The target is the 60S ribosomal protein L22, a component of the large ribosomal subunit, and the binder is a helical miniprotein of 67 residues.

Target sequence: MAPSVKARGTAQKAAMKGKAGAKGGKVTNKYTINCSQPVSDKIFDLSAFEKFLHERIKVEGRTGNLGDNVAISQVGDGKIEVITHIPFSGRYLKYLTKKFLKKQQLRDWLRVVSTSKGVYELRFFNVVNDEGDEDED

Starting binder sequence: SEEEREKKIRQLEEQKEQNTKIARKLLARYMEKKKKGEKVDEDEPPFIYKQLNKIDKKINKKLKELQ

The predicted pose of the binder on its target:
Amino acid sequence: MAPSVKARGTAQKAAMKGKAGAKGGKVTNKYTINCSQPVSDKIFDLSAFEKFLHERIKVEGRTGNLGDNVAISQVGDGKIEVITHIPFSGRYLKYLTKKFLKKQQLRDWLRVVSTSKGVYELRFFNVVNDEGDEDED
Amino acid sequence: SEEEREKKIRQLEEQKEQNTKIARKLLARYMEKKKKGEKVDEDEPPFIYKQLNKIDKKINKKLKELQ
Repeated sequence: MAPSVKARGTAQKAAMKGKAGAKGGKVTNKYTINCSQPVSDKIFDLSAFEKFLHERIKVEGRTGNLGDNVAISQVGDGKIEVITHIPFSGRYLKYLTKKFLKKQQLRDWLRVVSTSKGVYELRFFNVVNDEGDEDED
Repeated sequence: SEEEREKKIRQLEEQKEQNTKIARKLLARYMEKKKKGEKVDEDEPPFIYKQLNKIDKKINKKLKELQ
């Protein structure tokens, strides 16, 4: 009698083989930067941030070379979504976000917080939020 | 150089103006929410002033060193 292949082994093993194959080629990642709070407070220009990312993200060592490899869009209310089809780290995106904040004189007011894998948020400083941040400046 | 020093002074003065503008926008947003009856954090205005004073203190120290 065949064991419970449907519940356990076959789906899991097939998924692992598929994952290994997919990971060996192009890497697709989705990143979200939630800027909704500072946009609502009218201190953050979301379109300027989107343009900054278009201009500063390096692909193959060159800026302005996004092509089909990196897609940047505004989603929802005050969020930026970055979809990448090349090796692209969340740390690099966080670095660029901090650089933009410094350029806009917002670094003293906002910090970039990783809320989950690939999801970042711009938060105001306060006493409660000064501790335990993975991505402190 | 004197030109570099004056450029730094102008940049610092611009930073002070921008930070005051940011604080005003944040306070205006807080008052707008309160007026509409929206839920507000009553600690937000003291925090905004505290942060502005902290930033201004750092900038004034740098200005004093340059002047």

The site on the target takes in the stretch from Ser40 to Ile43, a loop running from Gln105 to Trp109, and Phe124 and Phe125 at the end of a strand. It mixes aromatic and aliphatic side chains with acidic Asp41 and Asp108 and basic Lys42, and the binder meets it with two helices. All structures and binding outcomes described here come from computational prediction, and none has been measured. Each design applies one or two swaps to the running best, initially the starting binder.

The first design is Ile22Phe, in the binder's first helix, where the isoleucine rests against the target's Ile43, Leu106 and Trp109. Under this swap, the interface is predicted to become much weaker. No reliable bound arrangement emerges, and the swap is dropped. A rigid aromatic ring is probably too bulky for the space among these hydrophobic side chains.

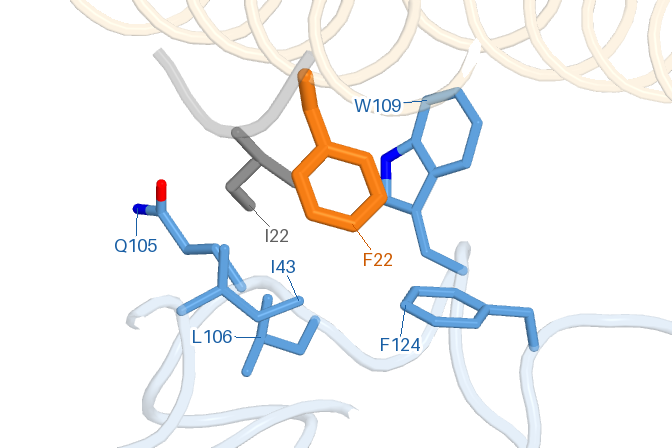
Ile22Phe near the target's Ile43, Leu106 and Trp109, with the old side chain in gray, the new one in orange and target residues in blue. The close-ups each come from a single predicted structure, whose polar contacts are dashed; the discussion ignores those that don't recur across predictions.

Asn19Asp and Ala23Phe together alter two first-helix neighbors of the target's Trp109: the asparagine hydrogen-bonds to it and the alanine lies against it. The pair likely disfavors complex formation, and strongly so. The binder cannot be placed with confidence. Aspartate may be repelled by the target's Asp108, or phenylalanine may crowd the tryptophan, but the two effects cannot be separated.

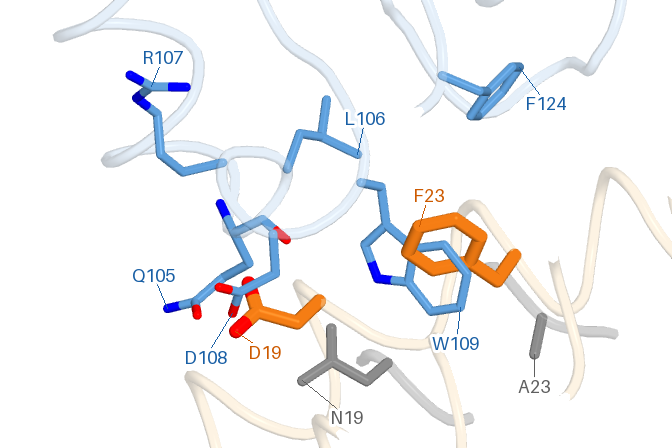
Asn19Asp and Ala23Phe, overlaid on the earlier pose, near the target's Asp108 and Trp109.

Lys50Leu changes a second-helix residue that has no lasting contact with the target. Predicted binding moves in neither direction. The leucine also finds no steady partner, so its hydrophobic surface presumably goes unused, and the lysine stays.

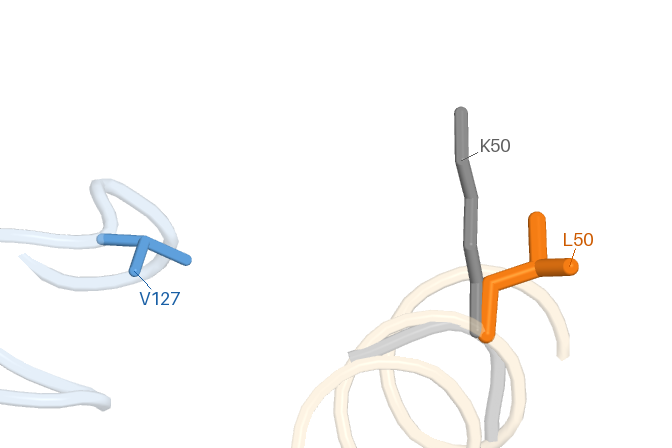
Lys50Leu with the target's Val127.

Ala23Thr changes only the alanine that lies against the target's Trp109. On this prediction, the swap would make binding weaker. The model gives no dependable pose. Threonine branches close to the backbone and suits a helix less well than alanine, either of which could disturb the fit.

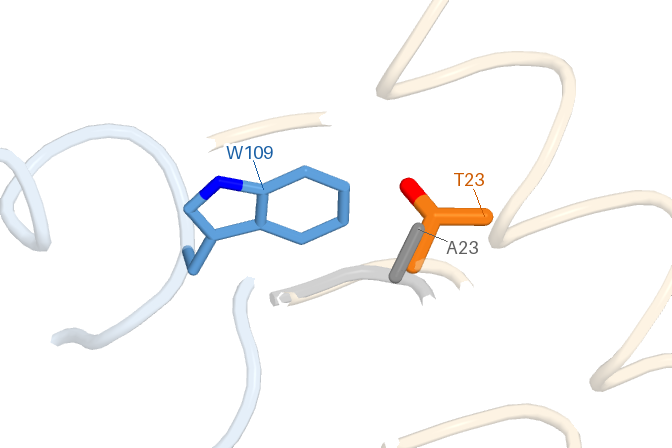
Ala23Thr beside the target's Trp109.

Asn19His replaces the first-helix asparagine that hydrogen-bonds to the target's Trp109. With this swap, the modelled complex seems more tightly bound. Histidine keeps the hydrogen bond and also leans on the target's Gln105 and Asp108, although the binder's Ile22 loses touch with the target's Ile43. The ring probably helps by covering more of the loop while remaining polar. This design becomes the running best.

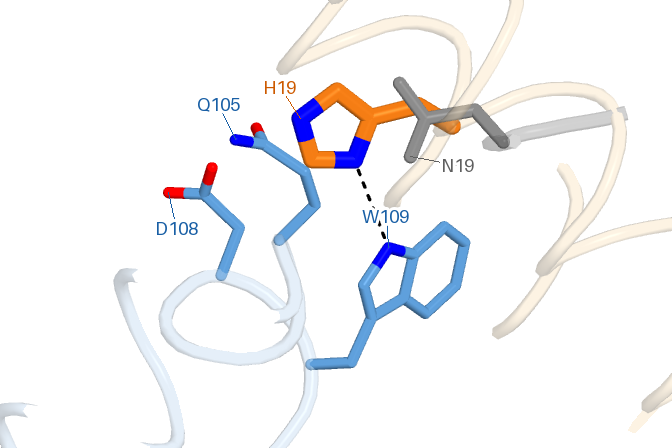
Asn19His among the target's Gln105, Asp108 and Trp109.

His19Asn undoes that swap and is combined with Gln51Lys, in the second helix, where the glutamine hydrogen-bonds to the backbone of the target's Asp108 and rests on Trp109. The variant's predicted affinity is lower than that of the running best. Lysine preserves both interactions and reaches the target's Phe125, while asparagine retains only its bond to Trp109. Losing the histidine could explain the decline by itself, so little is learned about the lysine.

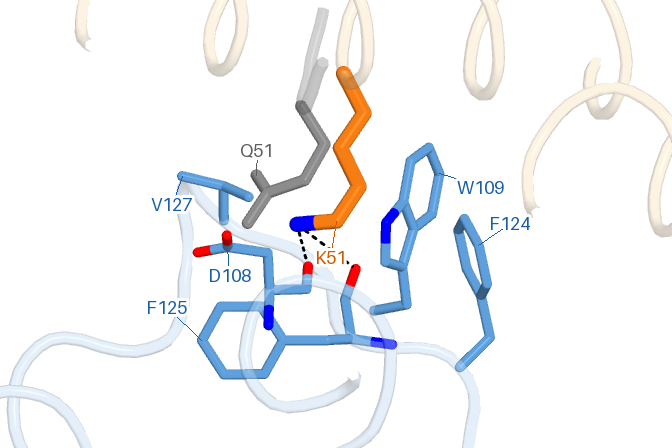
Gln51Lys near the target's Asp108, Trp109 and Phe125.

Gln15Asp and Leu52Tyr change a first-helix glutamine that grazes the target's Gln105 and a second-helix leucine that sits against its Trp109. Under these swaps, the interface is expected to weaken. Aspartate gains a hydrogen bond and closer contact with Gln105, but tyrosine hardly reaches Trp109. The lost packing may outweigh the new bond, though neither swap is tested alone.

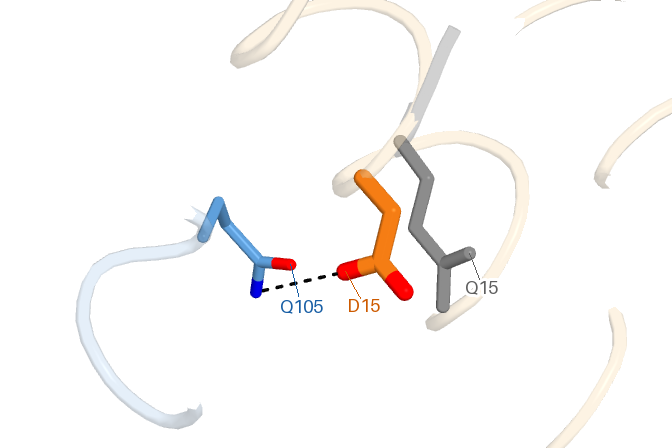
Gln15Asp beside the target's Gln105.

Phe47Glu replaces a second-helix ring that lies against the target's Phe125. The swap likely disfavors complex formation by a wide margin. No convincing pose remains. Glutamate puts a charge where two aromatic side chains met, which probably sacrifices hydrophobic packing and makes the surface costly to bury.

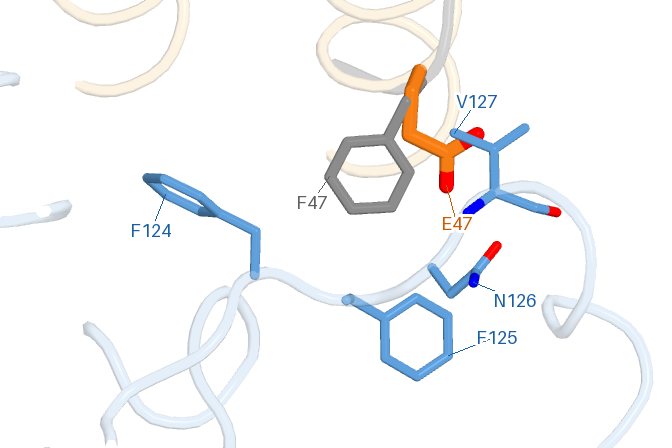
Phe47Glu, overlaid on the earlier pose, near the target's Phe124 and Phe125.

Gln18Asp and Lys25His both fall in the first helix, where the glutamine touches the target's Gln105 and the lysine runs along its Ile43. Predicted binding falls sharply. The binder's placement becomes uncertain, leaving no new contacts to interpret. Both replacements are shorter and less favorable in a helix, and either or both may be responsible.

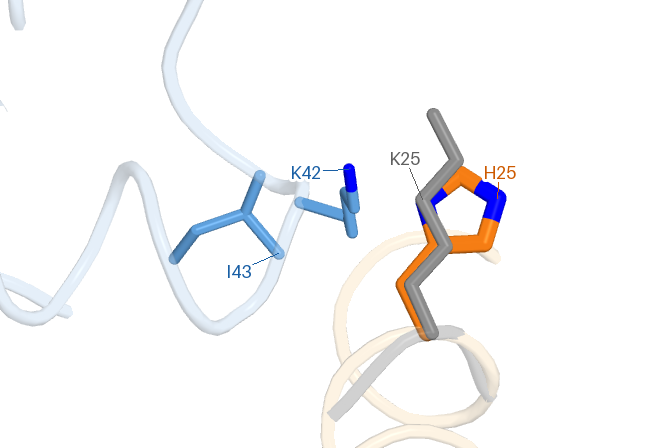
Lys25His, overlaid on the earlier pose, near the target's Lys42 and Ile43.

Ala23Asp and Leu52Asn change one residue in each helix, both in contact with the target's Trp109. On this prediction, they would make binding far weaker. Again the model settles on no trustworthy arrangement. Short polar side chains on both flanks of the tryptophan plausibly deprive it of a nonpolar surround.

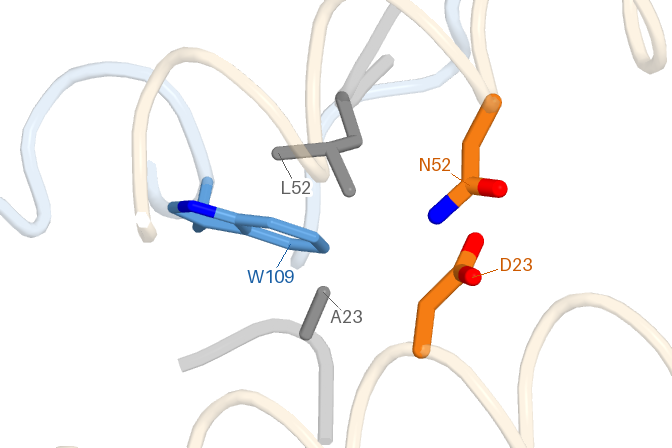
Ala23Asp and Leu52Asn around the target's Trp109.

Ile22Leu and Lys25Arg are conservative first-helix swaps. In the running best, the isoleucine meets the target's Gln105, Leu106 and Trp109, and the lysine meets its Ile43. With these swaps, the modelled complex seems more loosely bound. Leucine holds Trp109 and picks up Ile43 but gives up Gln105 and Leu106, while arginine only brushes the target's Lys42. Shape appears to matter even when chemical character is preserved, though the loss cannot be assigned to one swap.

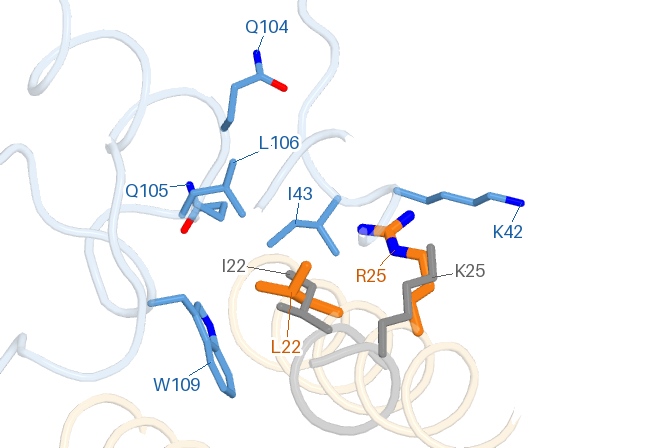
Ile22Leu and Lys25Arg near the target's Lys42, Ile43, Leu106 and Trp109.

Leu52Arg changes only the second-helix leucine that packs against the target's Trp109. The variant's computed affinity is lower than that of the running best. Arginine makes scant contact with the ring. Although arginine can stack on tryptophan, this position seems better served by a nonpolar side chain.

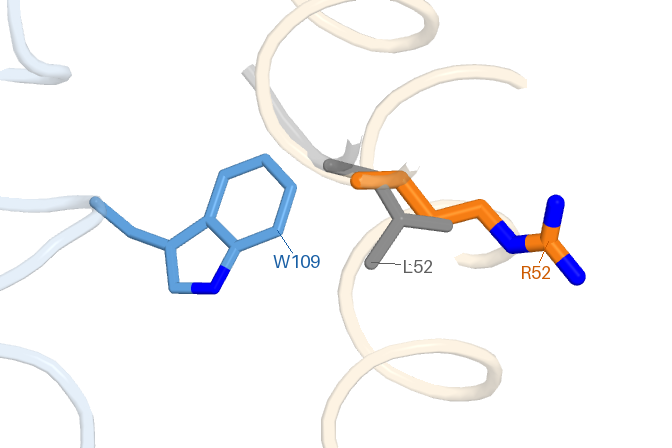
Leu52Arg beside the target's Trp109.

Glu44Arg and Pro46Ser lie near the start of the second helix. The glutamate sits close to the target's Asp41, which carries the same charge, and the proline has no steady target contact. Under these swaps, the interface is predicted to become much stronger. Arginine forms a salt bridge with Asp41 and lies against the target's Phe124, and the binder's Phe47 now reaches the target's Trp109. Serine stays clear of the target. Replacing repulsion with attraction is the readiest explanation, but removing the proline may also let the helix settle differently. Both swaps enter the running best.

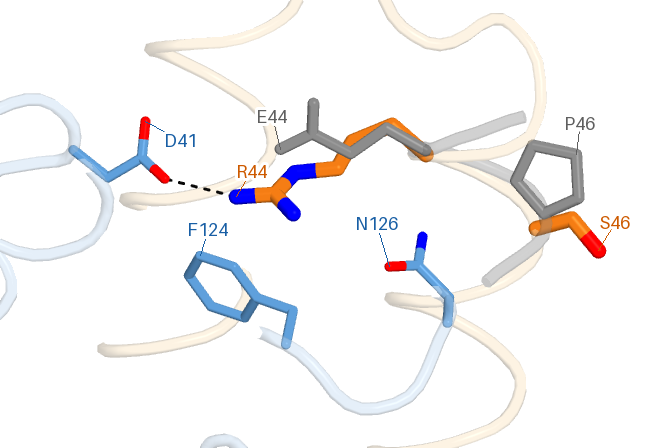
Glu44Arg and Pro46Ser near the target's Asp41 and Phe124.

Leu26Arg replaces a first-helix leucine nestled among the target's Asp41, Ile43, Trp109 and Phe124. This swap likely works heavily against complex formation. No well-defined pose is found. Despite the nearby aspartate, the pocket is largely hydrophobic and probably cannot accommodate a long, charged side chain.

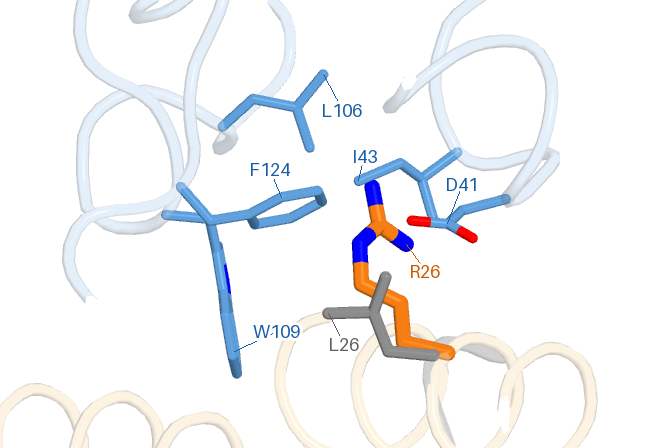
Leu26Arg, overlaid on the earlier pose, among the target's Asp41, Ile43, Trp109 and Phe124.

Ile22Gln and Arg29Tyr alter the first helix, where the isoleucine now contacts the target's Ile43, Leu106 and Trp109 and the arginine rests on its Asp41. Predicted binding drops steeply. The model cannot position the binder reliably. A polar amide in the hydrophobic cluster is the likelier cause, given the earlier sensitivity of position 22, but the tyrosine may contribute.

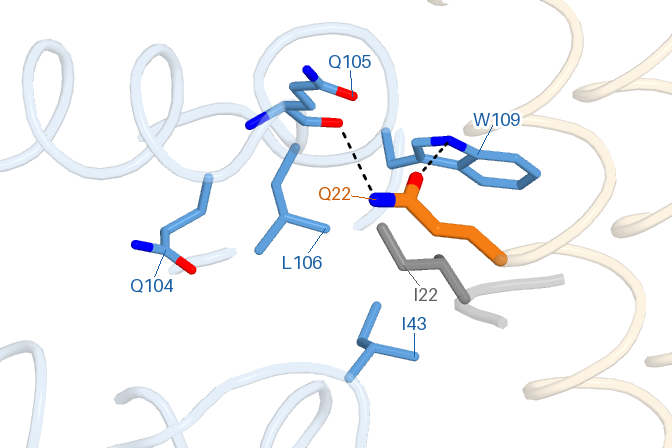
Ile22Gln near the target's Ile43, Leu106 and Trp109.

Ala23Glu and Arg29Gln change the binder's alanine against the target's Trp109 and its arginine against the target's Asp41. On this prediction, binding would be about the same. Glutamate only skims Trp109, glutamine touches both Asp41 and the target's Lys42, and the binder's Phe47 slips off Trp109. Position 23 therefore need not be tiny, perhaps because glutamate suits a helix and can bend away, although a gain at position 29 could mask a loss. Neither swap is kept.

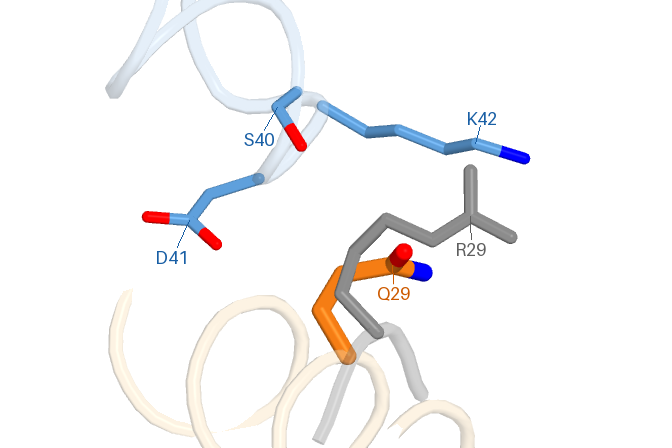
Arg29Gln near the target's Ser40, Asp41 and Lys42.

Arg29Val and Asp43Glu change that same arginine beside the target's Asp41 and a second-helix aspartate with no lasting target contact. With these swaps, the modelled complex seems more tightly bound. Valine packs against the target's Asp41 and Lys42, while the glutamate remains out of contact. Removing a positive charge near Lys42 may help, as may glutamate's greater preference for helices, and the credit cannot be divided. Both swaps are carried forward.

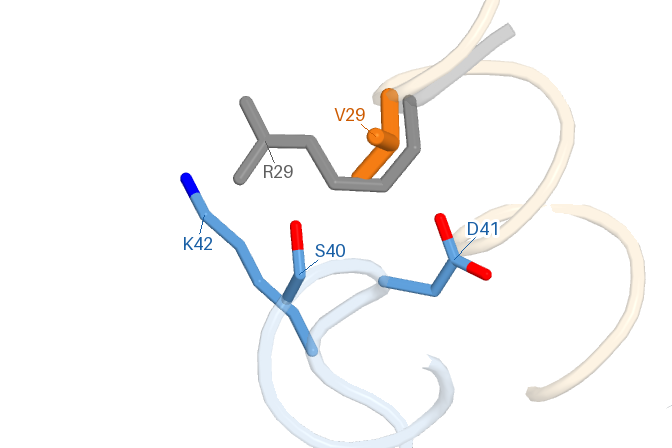
Arg29Val near the target's Ser40, Asp41 and Lys42.

Arg44Gln and Leu52Phe both lie in the second helix. The arginine forms a salt bridge with the target's Asp41 and touches its Phe124, and the leucine lies against its Trp109. The variant's predicted affinity is about the same as that of the running best. Glutamine barely reaches Asp41 or Phe124, phenylalanine maintains the packing on Trp109, and the binder's Lys25 gains contact with the target's Lys42. Either the other changes offset the lost salt bridge, or removing the negative charge at position 44 mattered more than forming the bridge. The running best is unchanged.

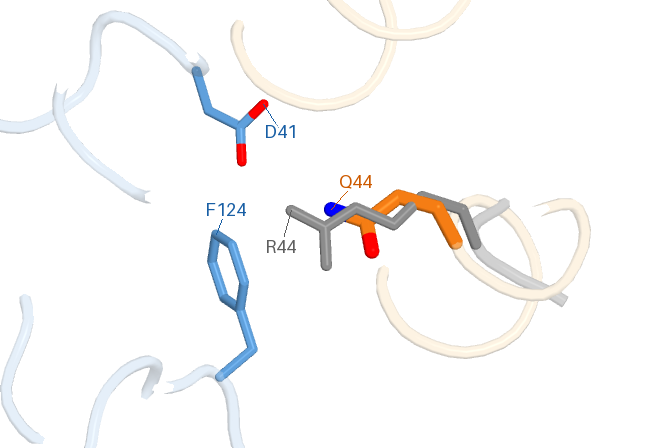
Arg44Gln near the target's Asp41 and Phe124.

The best design overall carries Asn19His, Arg29Val, Asp43Glu, Glu44Arg and Pro46Ser. It is predicted to bind far better than the starting binder, and its interface is modelled with confidence.

Final binder sequence: SEEEREKKIRQLEEQKEQHTKIARKLLAVYMEKKKKGEKVDEERPSFIYKQLNKIDKKINKKLKELQ

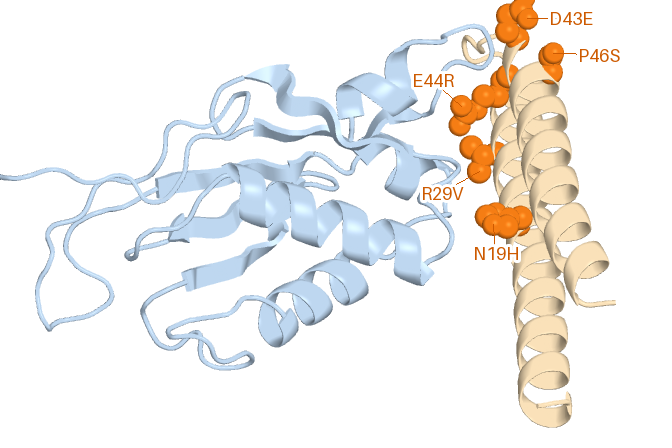
The final complex, with the target in pale blue, the binder in pale orange and side chains that differ from the start as orange spheres.

The predictions favor a binder that encloses the target's Trp109 between two helices and covers the adjoining Ile43, Leu106, Phe124 and Phe125. The binder's Ile22, Leu26, Phe47 and Leu52 carry this hydrophobic center, with Ile48 and Ile55, which are never varied, alongside. Isoleucine fares best at position 22, leucine suits 26, and an aromatic ring suits 47. Position 52 favors a nonpolar side chain, either leucine or possibly phenylalanine, and alanine is the safest choice at 23.

Around that center, the predictions favor histidine at binder position 19, which both packs and hydrogen-bonds, and retention of Gln18, Lys25 and Gln51, although these three are only changed in pairs with other residues. Near the target's Asp41 and Lys42, the favored design has valine at 29 and arginine at 44, where neutral glutamine may also serve. Its Glu32 and Lys58 form further, untested salt bridges with the target's Lys42 and Asp108. The features to avoid, on these predictions, are charge at binder positions 26, 47 and 52, an aromatic ring at 22, threonine at 23 and, probably, an acidic residue at 44 facing the target's Asp41.